# A minibinder against a Burkholderiales CTP pyrophosphohydrolase

A tryptophan on a helix marks this site on CTP pyrophosphohydrolase from Burkholderiales, with an open strand edge and another helix nearby. The structures and binding effects described here are all computed, not measured.

Target sequence: MQQYVLGFAFEQASAQVALIIKARPAWQAGRLNGIGGKVEPGETALQAMVREFREEADVSTEVGEWDLYAVLRGDGFEVFTFRATLDSARFAQLRSCTDEAVVAIPVFSEQLAKHALSNVPWLIAAAQDPDCGRIVLTVDYAGGAKERARQALEATGAP

Starting 74-residue binder: MKYRKIKKGEIVLVYERLEEDSLKAFVKVDRSVESVKEVFDLVYKLMEEYGLDLAEMSLSDDGTAEFELKKKEE

Co-folded model of the target and the binder:
Amino acid sequence: MQQYVLGFAFEQASAQVALIIKARPAWQAGRLNGIGGKVEPGETALQAMVREFREEADVSTEVGEWDLYAVLRGDGFEVFTFRATLDSARFAQLRSCTDEAVVAIPVFSEQLAKHALSNVPWLIAAAQDPDCGRIVLTVDYAGGAKERARQALEATGAP
Amino acid sequence: MKYRKIKKGEIVLVYERLEEDSLKAFVKVDRSVESVKEVFDLVYKLMEEYGLDLAEMSLSDDGTAEFELKKKEE
């Protein structure tokens, strides 16, 4: 089981989120995702989230600022997904520290809707929902959920 | 079984009770945060109406999603 972290940091006074423009793997290249990476030996998921955020965006955070609100599961991997709210001063200091650029994107922007990985709008919506409990997301790599949804929508005449 | 619908604006969530304590719901929406938030509002209404928790969601890359609602396990 390969474990990853994924974080969405929001600006406290505006509807902006810190995202990364993926360079790898190739199928994600040019798409927007949250900031994250592999959990390394000897660290917790929270420790990895703090480390990855510092490495990618050059902003220090505390483990207590990150709230685990979703777990993505796929074939042989788990992604522990966190949300945080940053004060405006630290949010303004976000910068690109690798070949994967860090950008501040308005949550309701066309840029996000058009260029984000398919699960990202769902994860952002969940992160901002005060009634959101912890969510388990399954990656539909075999197409089973897609086919079941197609059948149900067709049977009822839904778009 | 028999599908039912719950709506908000242009968004239609289709669902069916599988068992007394479980329900599956289905939707296809565009990939905007606005539309997804409205889907979550509908899911929460189903959770409240039937006394169920959101146990799992499955997401596809074309805007299709499946939700599984179940009674919380002890």
């Amino acid at each position: 089981m390969q474990q990853y972290v994924l974080g969405f940091a929001f600006e406290q006074a505006s509807a902006q989120v810190a995202l990364i423009i993926k360079a790898r793997p190739a199928w994600q290249a040019g798409r927007l995702n949250g900031i994250g990476g592999k959990v390394e030996p000897g660290e917790t998921a929270l420790q990895a989230m703090v480390r990855e955020f510092r490495e990618e965006a050059d902003v220090s955070t505390e483990v207590g600022e990150w709230d685990l609100y979703a777990v993505l599961r796929g074939d042989g991997f788990e992604v522990f997904t966190f949300r945080a709210t940053l004060d405006s001063a630290r949010f303004a200091q976000l910068r690109s520290c690798t070949d994967e650029a860090v950008v501040a994107i308005p949550v309701f922007s066309e840029q996000l809707a058009k260029h984000a990985l398919s699960n990202v709008p769902w994860l952002i919506a969940a992160a901002q929902d005060p009634d959101c409990g912890r969510i388990v997301l399954t990656v539909d790599y075999a197409g089973g959920a897609k086919e079941r949804a197609r059948q149900a929508l067709e049977a009822t005449g839904a778009p | 079984m028999k599908y039912r619908k719950i709506k908000k604006g242009e968004i239609v969530l289709v669902y069916e009770r599988l068992e007394e304590d479980s329900l599956k719901a289905f939707v296809k929406v565009d990939r905007s945060v606005e539309s997804v938030k409205e889907v979550f509002d509908l899911v929460y209404k189903l959770m409240e109406e039937y006394g169920l928790d959101l146990a799992e969601m499955s997401l596809s890359d074309d805007g299709t999603a499946e939700f599984e609602l179940k009674k919380k396990e002890e």

At the start, the binder surrounds that tryptophan, Trp122, with nonpolar side chains. Its helix lies against the Trp122 helix, its fourth strand pairs with target Val136 and Thr138, and its sheet covers the target's C-terminal helix, Ala145 to Thr156. Every change is made in the binder, and each variant is built on and compared with the template, meaning the best design so far.

## The two target helices

Does the variant with valine 14 to serine, phenylalanine 26 to asparagine and alanine 55 to isoleucine show enhanced affinity over the template?

No, predicted affinity is diminished. Binder Val14 and Phe26 cover target Arg148, Ala149, Ala152, Leu153 and Thr156, whereas their small polar replacements make no lasting contact. Losing this nonpolar cover is a likely cause. Binder position 55 only grazes target Val136 either way.

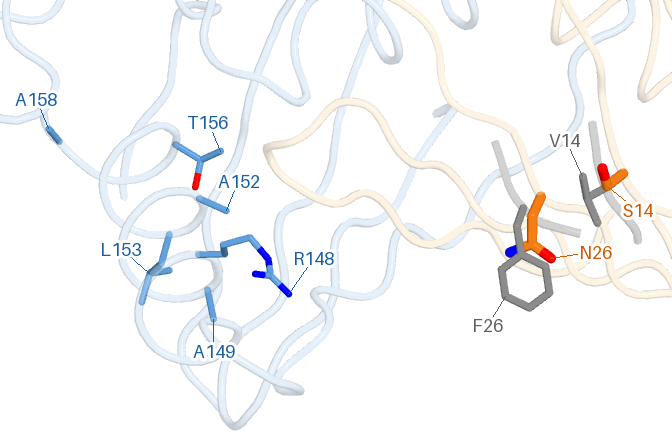
Phenylalanine 26 to asparagine and valine 14 to serine near Ala152 and Thr156, with old side chains gray, new ones orange and target residues blue. These views use one predicted model apiece and draw its polar contacts as dashes; the text counts only contacts that most of the models share.

Does changing phenylalanine 40 to leucine and glutamate 66 to arginine bring about stronger binding?

No, modelled binding weakens greatly. Binder Leu40 keeps target Trp122 and Ala125 but no longer reaches Ala126 or Ile135. Reversing the charge at binder position 66 also removes a salt bridge to target Arg148. Either loss could be responsible.

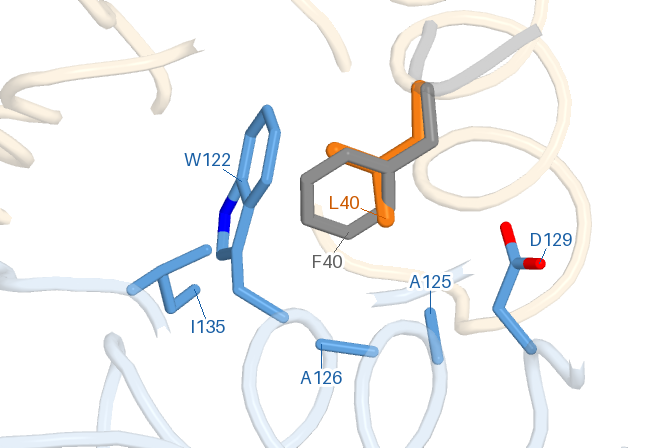
Phenylalanine 40 to leucine beside target Trp122, Ala125, Ala126 and Ile135.

True or false: the variant with lysine 37 to leucine, phenylalanine 40 to tryptophan and phenylalanine 67 to histidine binds less tightly than the template.

True, it is predicted to bind far less tightly. Binder Leu37 cannot make lysine's hydrogen bond to target Gln128. The bulkier Trp40 leaves the target's Trp122 helix, touching Cys132 and Ile135, while binder His67 offers Trp122 a more polar ring.

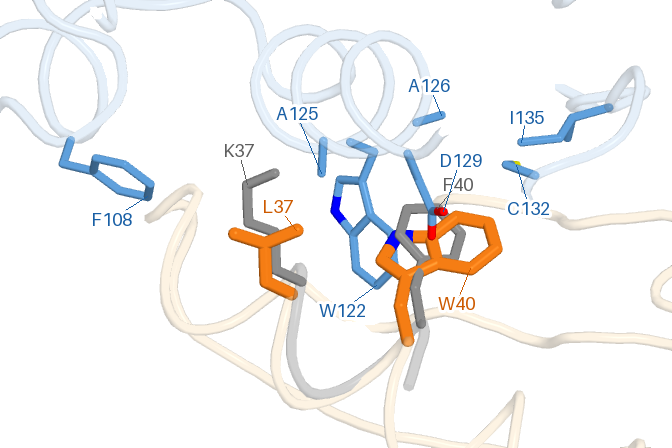
Phenylalanine 40 to tryptophan and lysine 37 to leucine near target Phe108, Trp122 and Ile135.

Does the variant with phenylalanine 26 to tyrosine and tyrosine 44 to lysine show enhanced affinity?

Yes, predicted affinity is enhanced, and this becomes the template. Binder Lys44 replaces a hydrogen bond to target Asp129 with a salt bridge and also meets Asp131 and Cys132. Binder Tyr26 keeps the old ring's partners. A positive charge beside two aspartates plausibly helps, though neither change is tested alone.

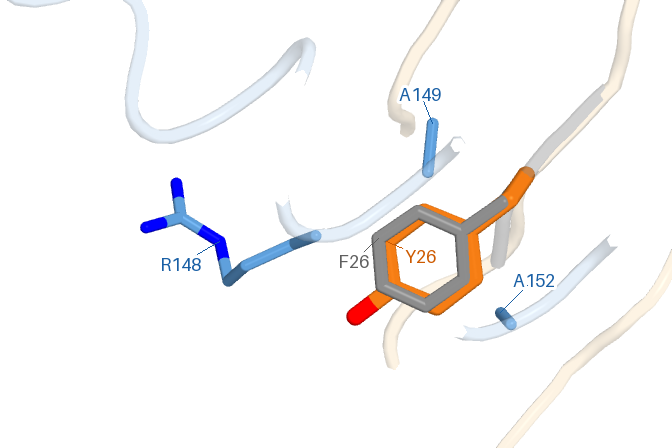
Phenylalanine 26 to tyrosine against target Arg148, Ala149 and Ala152.

Does changing valine 39 to aspartate and leucine 59 to valine bring about stronger binding?

No, computed binding weakens sharply. Binder Val39 rests against target Trp122, which aspartate hardly reaches, and a carboxylate is probably costly in such nonpolar surroundings. Binder Val59 retains leucine's partners and adds target Ser118.

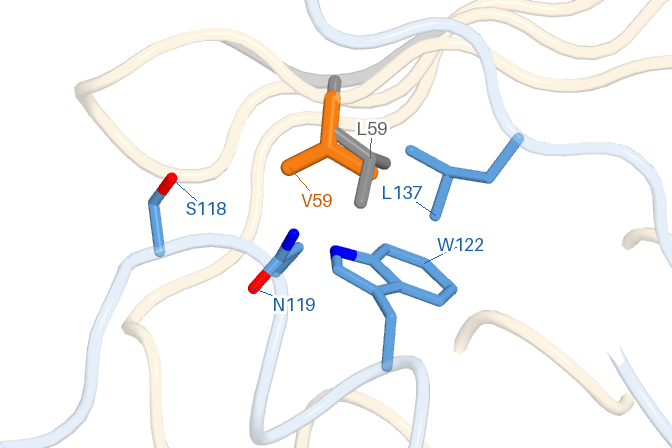
Leucine 59 to valine among target Ser118, Asn119, Trp122 and Leu137.

True or false: changing tyrosine 3 to glutamate and threonine 64 to glutamate loosens binding.

True, predicted binding is much looser. Binder Tyr3 lies across target Ala152, Ala155 and Thr156, small side chains that seem to suit a flat ring. Glutamate gives up that patch, although binder Glu64 gains contact with target Lys146.

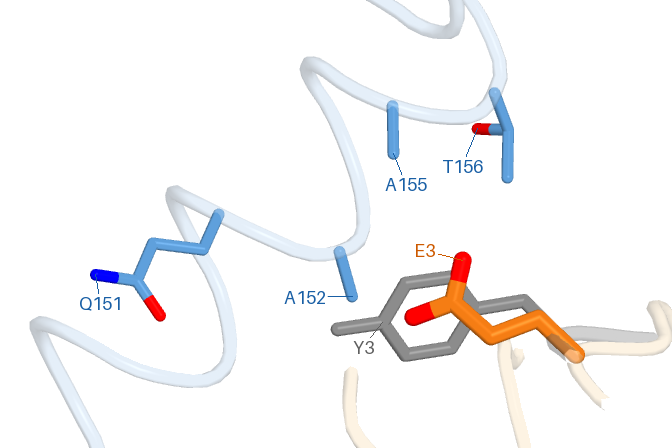
Tyrosine 3 to glutamate near target Ala152, Ala155 and Thr156.

Does the variant with valine 14 to phenylalanine, valine 27 to glycine and glutamate 34 to lysine show enhanced affinity?

No, modelled affinity is greatly diminished. Binder Phe14 trades target Ala152 for Leu153, and binder Lys5 loses its hydrogen bond to target Thr156. Glycine makes no stable contact and may destabilize its strand. Binder position 34 still touches target Phe108.

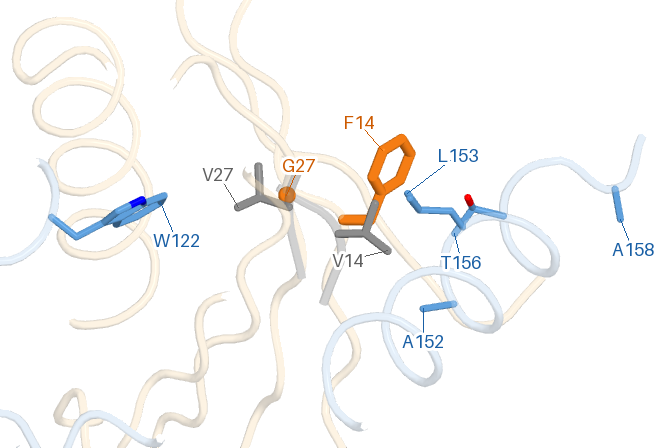
Valine 14 to phenylalanine and valine 27 to glycine near target Trp122, Leu153 and Thr156.

## The central tryptophan and its rim

Does changing lysine 37 to arginine, alanine 55 to valine and alanine 65 to methionine bring about stronger binding?

No, predicted binding weakens. Binder Arg37 loses target Ala125 and the hydrogen bond to Gln128, while binder Val55 only brushes the target strand. Binder Met65 adds target Leu137, but binder Leu59 loses Trp122, which suggests crowding.

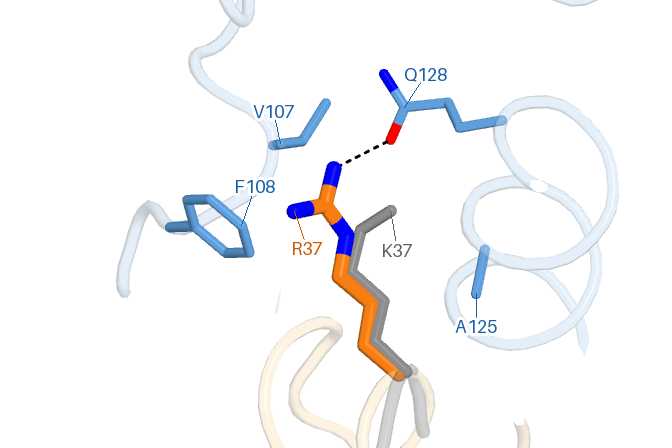
Lysine 37 to arginine near target Phe108, Ala125 and Gln128.

True or false: the variant with glutamate 20 to lysine, lysine 44 to phenylalanine and glutamate 56 to serine binds less tightly.

False; computed binding is roughly equal, and the template stays. The salt bridge to target Asp129 and a hydrogen bond to Thr138 disappear, so neither seems indispensable. Binder Phe44 touches target Asp131 and binder Ser56 touches target Val136, perhaps compensating. Position 20 lies outside the interface.

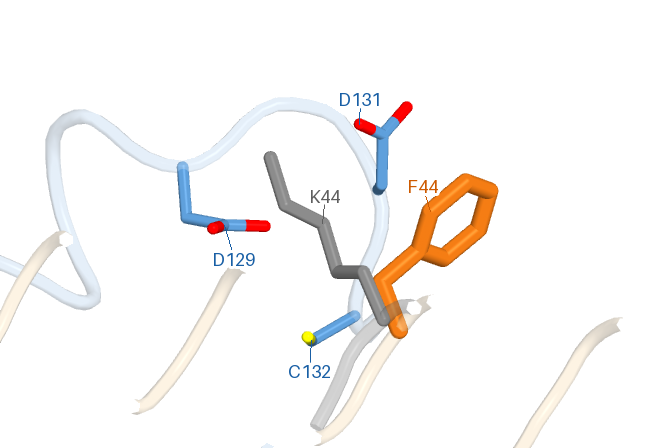
Lysine 44 to phenylalanine beside target Asp129, Asp131 and Cys132.

Does the variant with lysine 24 to glutamate and valine 39 to isoleucine show enhanced affinity?

No, predicted affinity is much diminished. Binder Glu24 removes a like-charge pairing with target Arg148 but forms no salt bridge, and binder Ile39 still meets target Trp122. Contacts with target Asp129 and Cys132 slip elsewhere, but nothing clearly explains so large a drop.

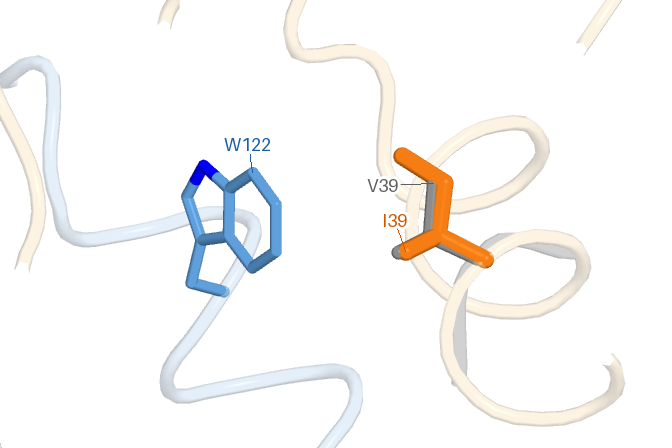
Valine 39 to isoleucine beside target Trp122.

Does changing glutamate 10 to methionine, lysine 28 to arginine and leucine 54 to phenylalanine bring about stronger binding?

No, modelled binding weakens. Binder Phe54 shifts from target Ile135 to Arg134, binder Arg28 gains target Leu153 and a hydrogen bond to the Pro159 backbone, and the methionine has no regular partner. With gains and losses elsewhere too, the cause is unclear.

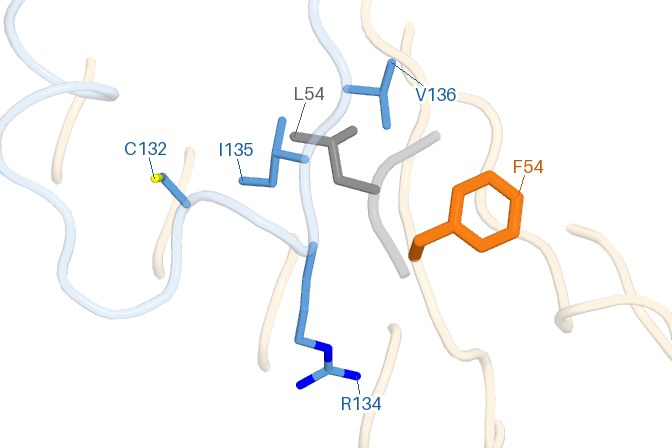
Leucine 54 to phenylalanine near target Arg134 and Ile135.

True or false: the variant with lysine 28 to arginine, valine 33 to alanine and alanine 65 to asparagine binds less tightly.

True, it is expected to bind less tightly. Binder Val33 sits among target Val107, Phe108, Pro121 and Ile124, whereas alanine reaches only Phe108 and Ser109. Binder Asn65 largely withdraws from target Trp122. Reduced nonpolar packing probably outweighs the arginine's contact with target Leu153.

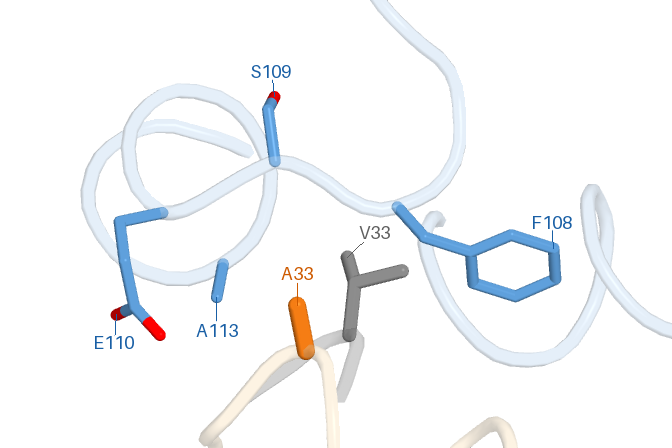
Valine 33 to alanine near target Phe108 and Ser109, with the old binder overlaid on the new pose.

Does the variant with leucine 59 to glutamine and phenylalanine 67 to asparagine show enhanced affinity?

No, predicted affinity is greatly diminished. Both original side chains press against target Trp122, and two amides may disrupt that nonpolar cluster or the binder's own core. The variant cannot be placed reliably on the target, so its contacts are unknown.

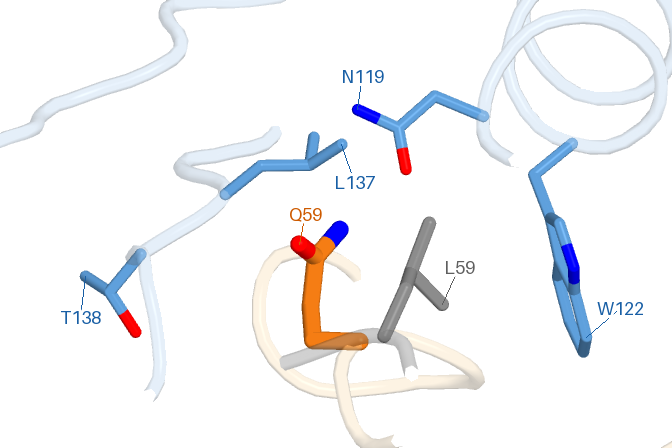
Leucine 59 to glutamine near target Trp122 and Leu137, with the variant overlaid on the template's pose.

## The strand edge and flanking helices

Does changing arginine 31 to tyrosine and methionine 57 to isoleucine bring about stronger binding?

No, computed binding weakens. The tyrosine removes a positive charge near the target's own Arg31. Binder Ile57 keeps the backbone pairing but loses target Trp122, perhaps for want of methionine's reach. Binder Asp62 also loses its salt bridge to target Lys146.

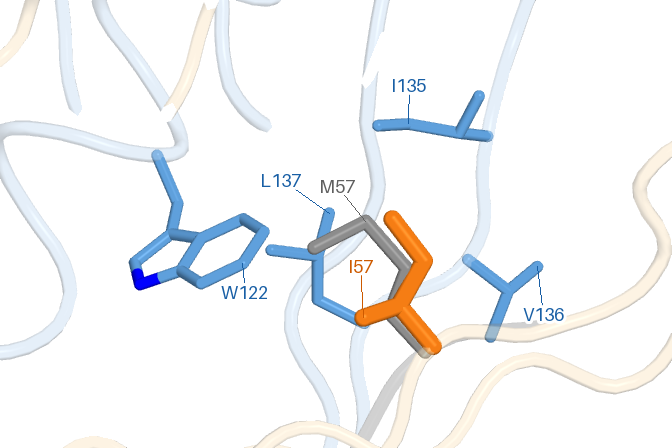
Methionine 57 to isoleucine near target Trp122, Ile135 and Leu137.

True or false: the variant with phenylalanine 40 to tyrosine, glutamate 56 to aspartate and leucine 59 to threonine binds less tightly.

False; it is predicted to bind more tightly and becomes the template. Binder Tyr40 hydrogen-bonds to the backbone of target Trp122, binder Thr59 to target Ser118 and the Asn119 backbone, and binder Asp56 to both side chain and backbone of target Thr138. Adding these bonds while keeping Trp122 covered probably explains the gain, which cannot be assigned to one change.

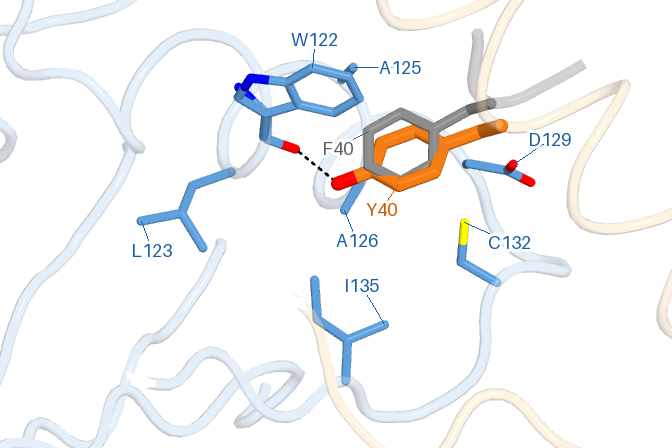
Phenylalanine 40 to tyrosine beside target Trp122, Ala125 and Ala126.

Does the variant with methionine 57 to arginine and glutamate 66 to serine show enhanced affinity?

No, modelled affinity falls steeply. Binder Arg57 preserves the strand pairing but brings a charge among target Trp122, Ile135 and Leu137, where shedding water is probably costly. Binder Ser66 also forfeits the salt bridge to target Arg148.

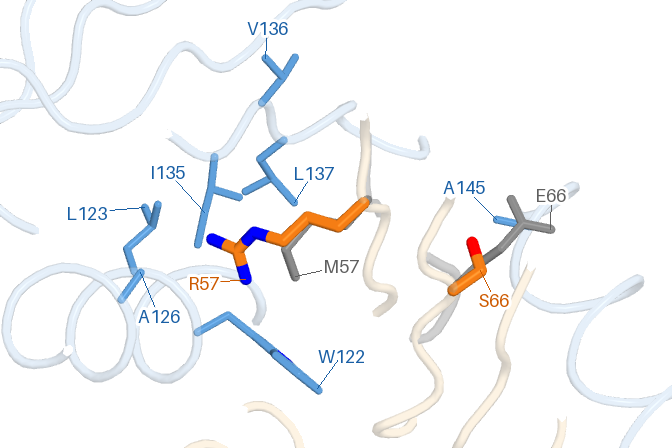
Methionine 57 to arginine and glutamate 66 to serine near target Trp122, Leu137 and Ala145.

Does changing tyrosine 26 to asparagine and leucine 54 to phenylalanine bring about stronger binding?

No; predicted binding about matches the template, which is retained. Binder Asn26 loses target Arg148 but keeps Ala149 and Ala152, while binder Phe54 gains target Ile135 and Val136. The effects may cancel, or both may be small.

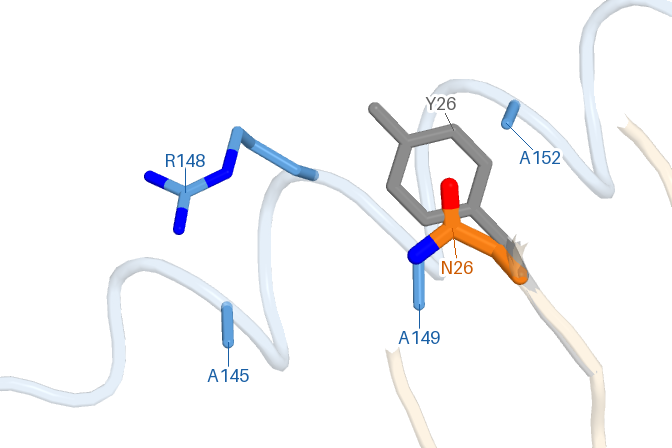
Tyrosine 26 to asparagine near target Arg148, Ala149 and Ala152.

True or false: changing tyrosine 26 to isoleucine, valine 27 to leucine and tyrosine 40 to leucine loosens binding.

True, computed binding is far looser. Binder Leu40 loses target Ala126 and the hydrogen bond to Trp122. Binder Ile26 only skims target Ala149 and Ala152, and binder Leu27 makes no lasting contact. Thinner packing on both target helices is the likely cost.

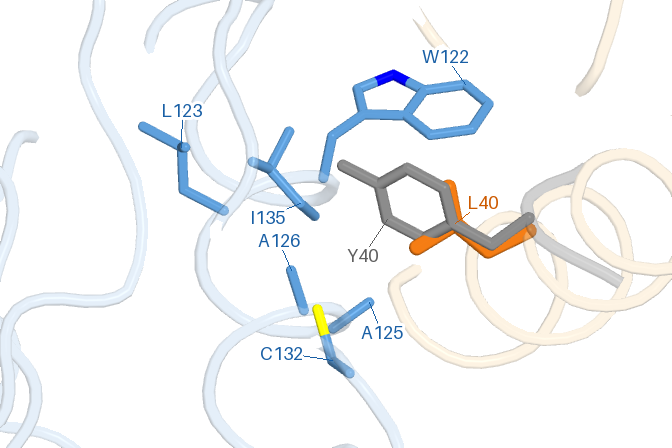
Tyrosine 40 to leucine beside target Trp122, Ala125 and Ala126.

Does the variant with valine 12 to alanine, tyrosine 40 to glutamate and phenylalanine 67 to valine show enhanced affinity?

No, predicted affinity is greatly diminished. In the template, the valine touches target Ala158 and Pro159, and both rings touch Trp122. Removing the rings and adding a charge probably dismantles the tryptophan's pocket, but the modelled complex is too uncertain to show this.

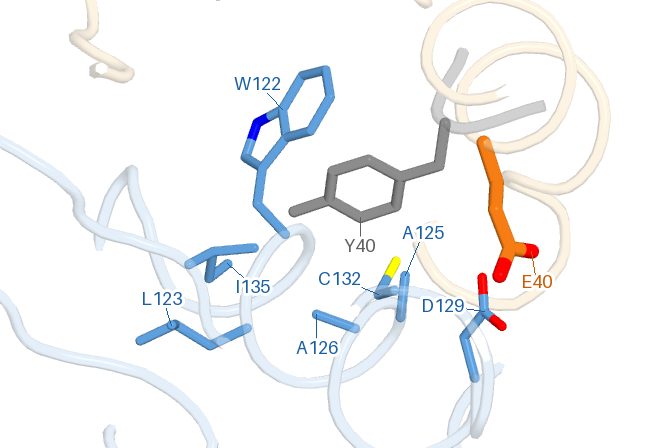
Tyrosine 40 to glutamate near target Trp122 and Asp129, with the variant overlaid on the template's pose.

## The whole interface

The best design overall: MKYRKIKKGEIVLVYERLEEDSLKAYVKVDRSVESVKEVYDLVKKLMEEYGLDLADMSTSDDGTAEFELKKKEE

It carries phenylalanine 26 to tyrosine, phenylalanine 40 to tyrosine, tyrosine 44 to lysine, glutamate 56 to aspartate and leucine 59 to threonine. Its interface is confidently modelled, and its predicted binding is far better than the starting design's.

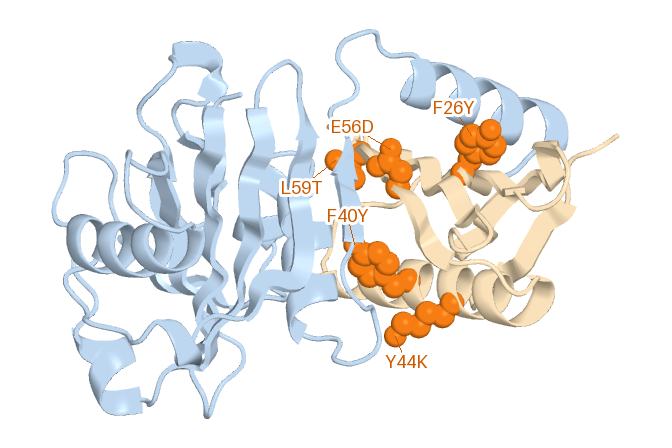
The final complex, with the target pale blue, the binder pale orange and side chains that differ from the start as orange spheres.

The predictions favor a snug, uncharged pocket for target Trp122, built from binder Val29, Val36, Val39, Met57, Ala65 and Phe67, with phenylalanine or tyrosine at position 40. Around it they favor hydrogen bonds, which binder Tyr40, Asp56 and Thr59 supply together, and backbone pairing with target Val136 and Thr138.

Farther out, they favor binder Val33 against target Phe108, binder Lys37 reaching target Gln128, binder Glu66 facing target Arg148, and aromatic or nonpolar cover of the C-terminal helix from binder Tyr3, Val12 and Val14. Binder positions 26 and 44 appear more tolerant.

Because the changes come in groups, these preferences are inferences. They argue against charges inside the tryptophan pocket, leucine or tryptophan at binder position 40, removing the acid at 66, and trading nonpolar cover for polar side chains that have no partner.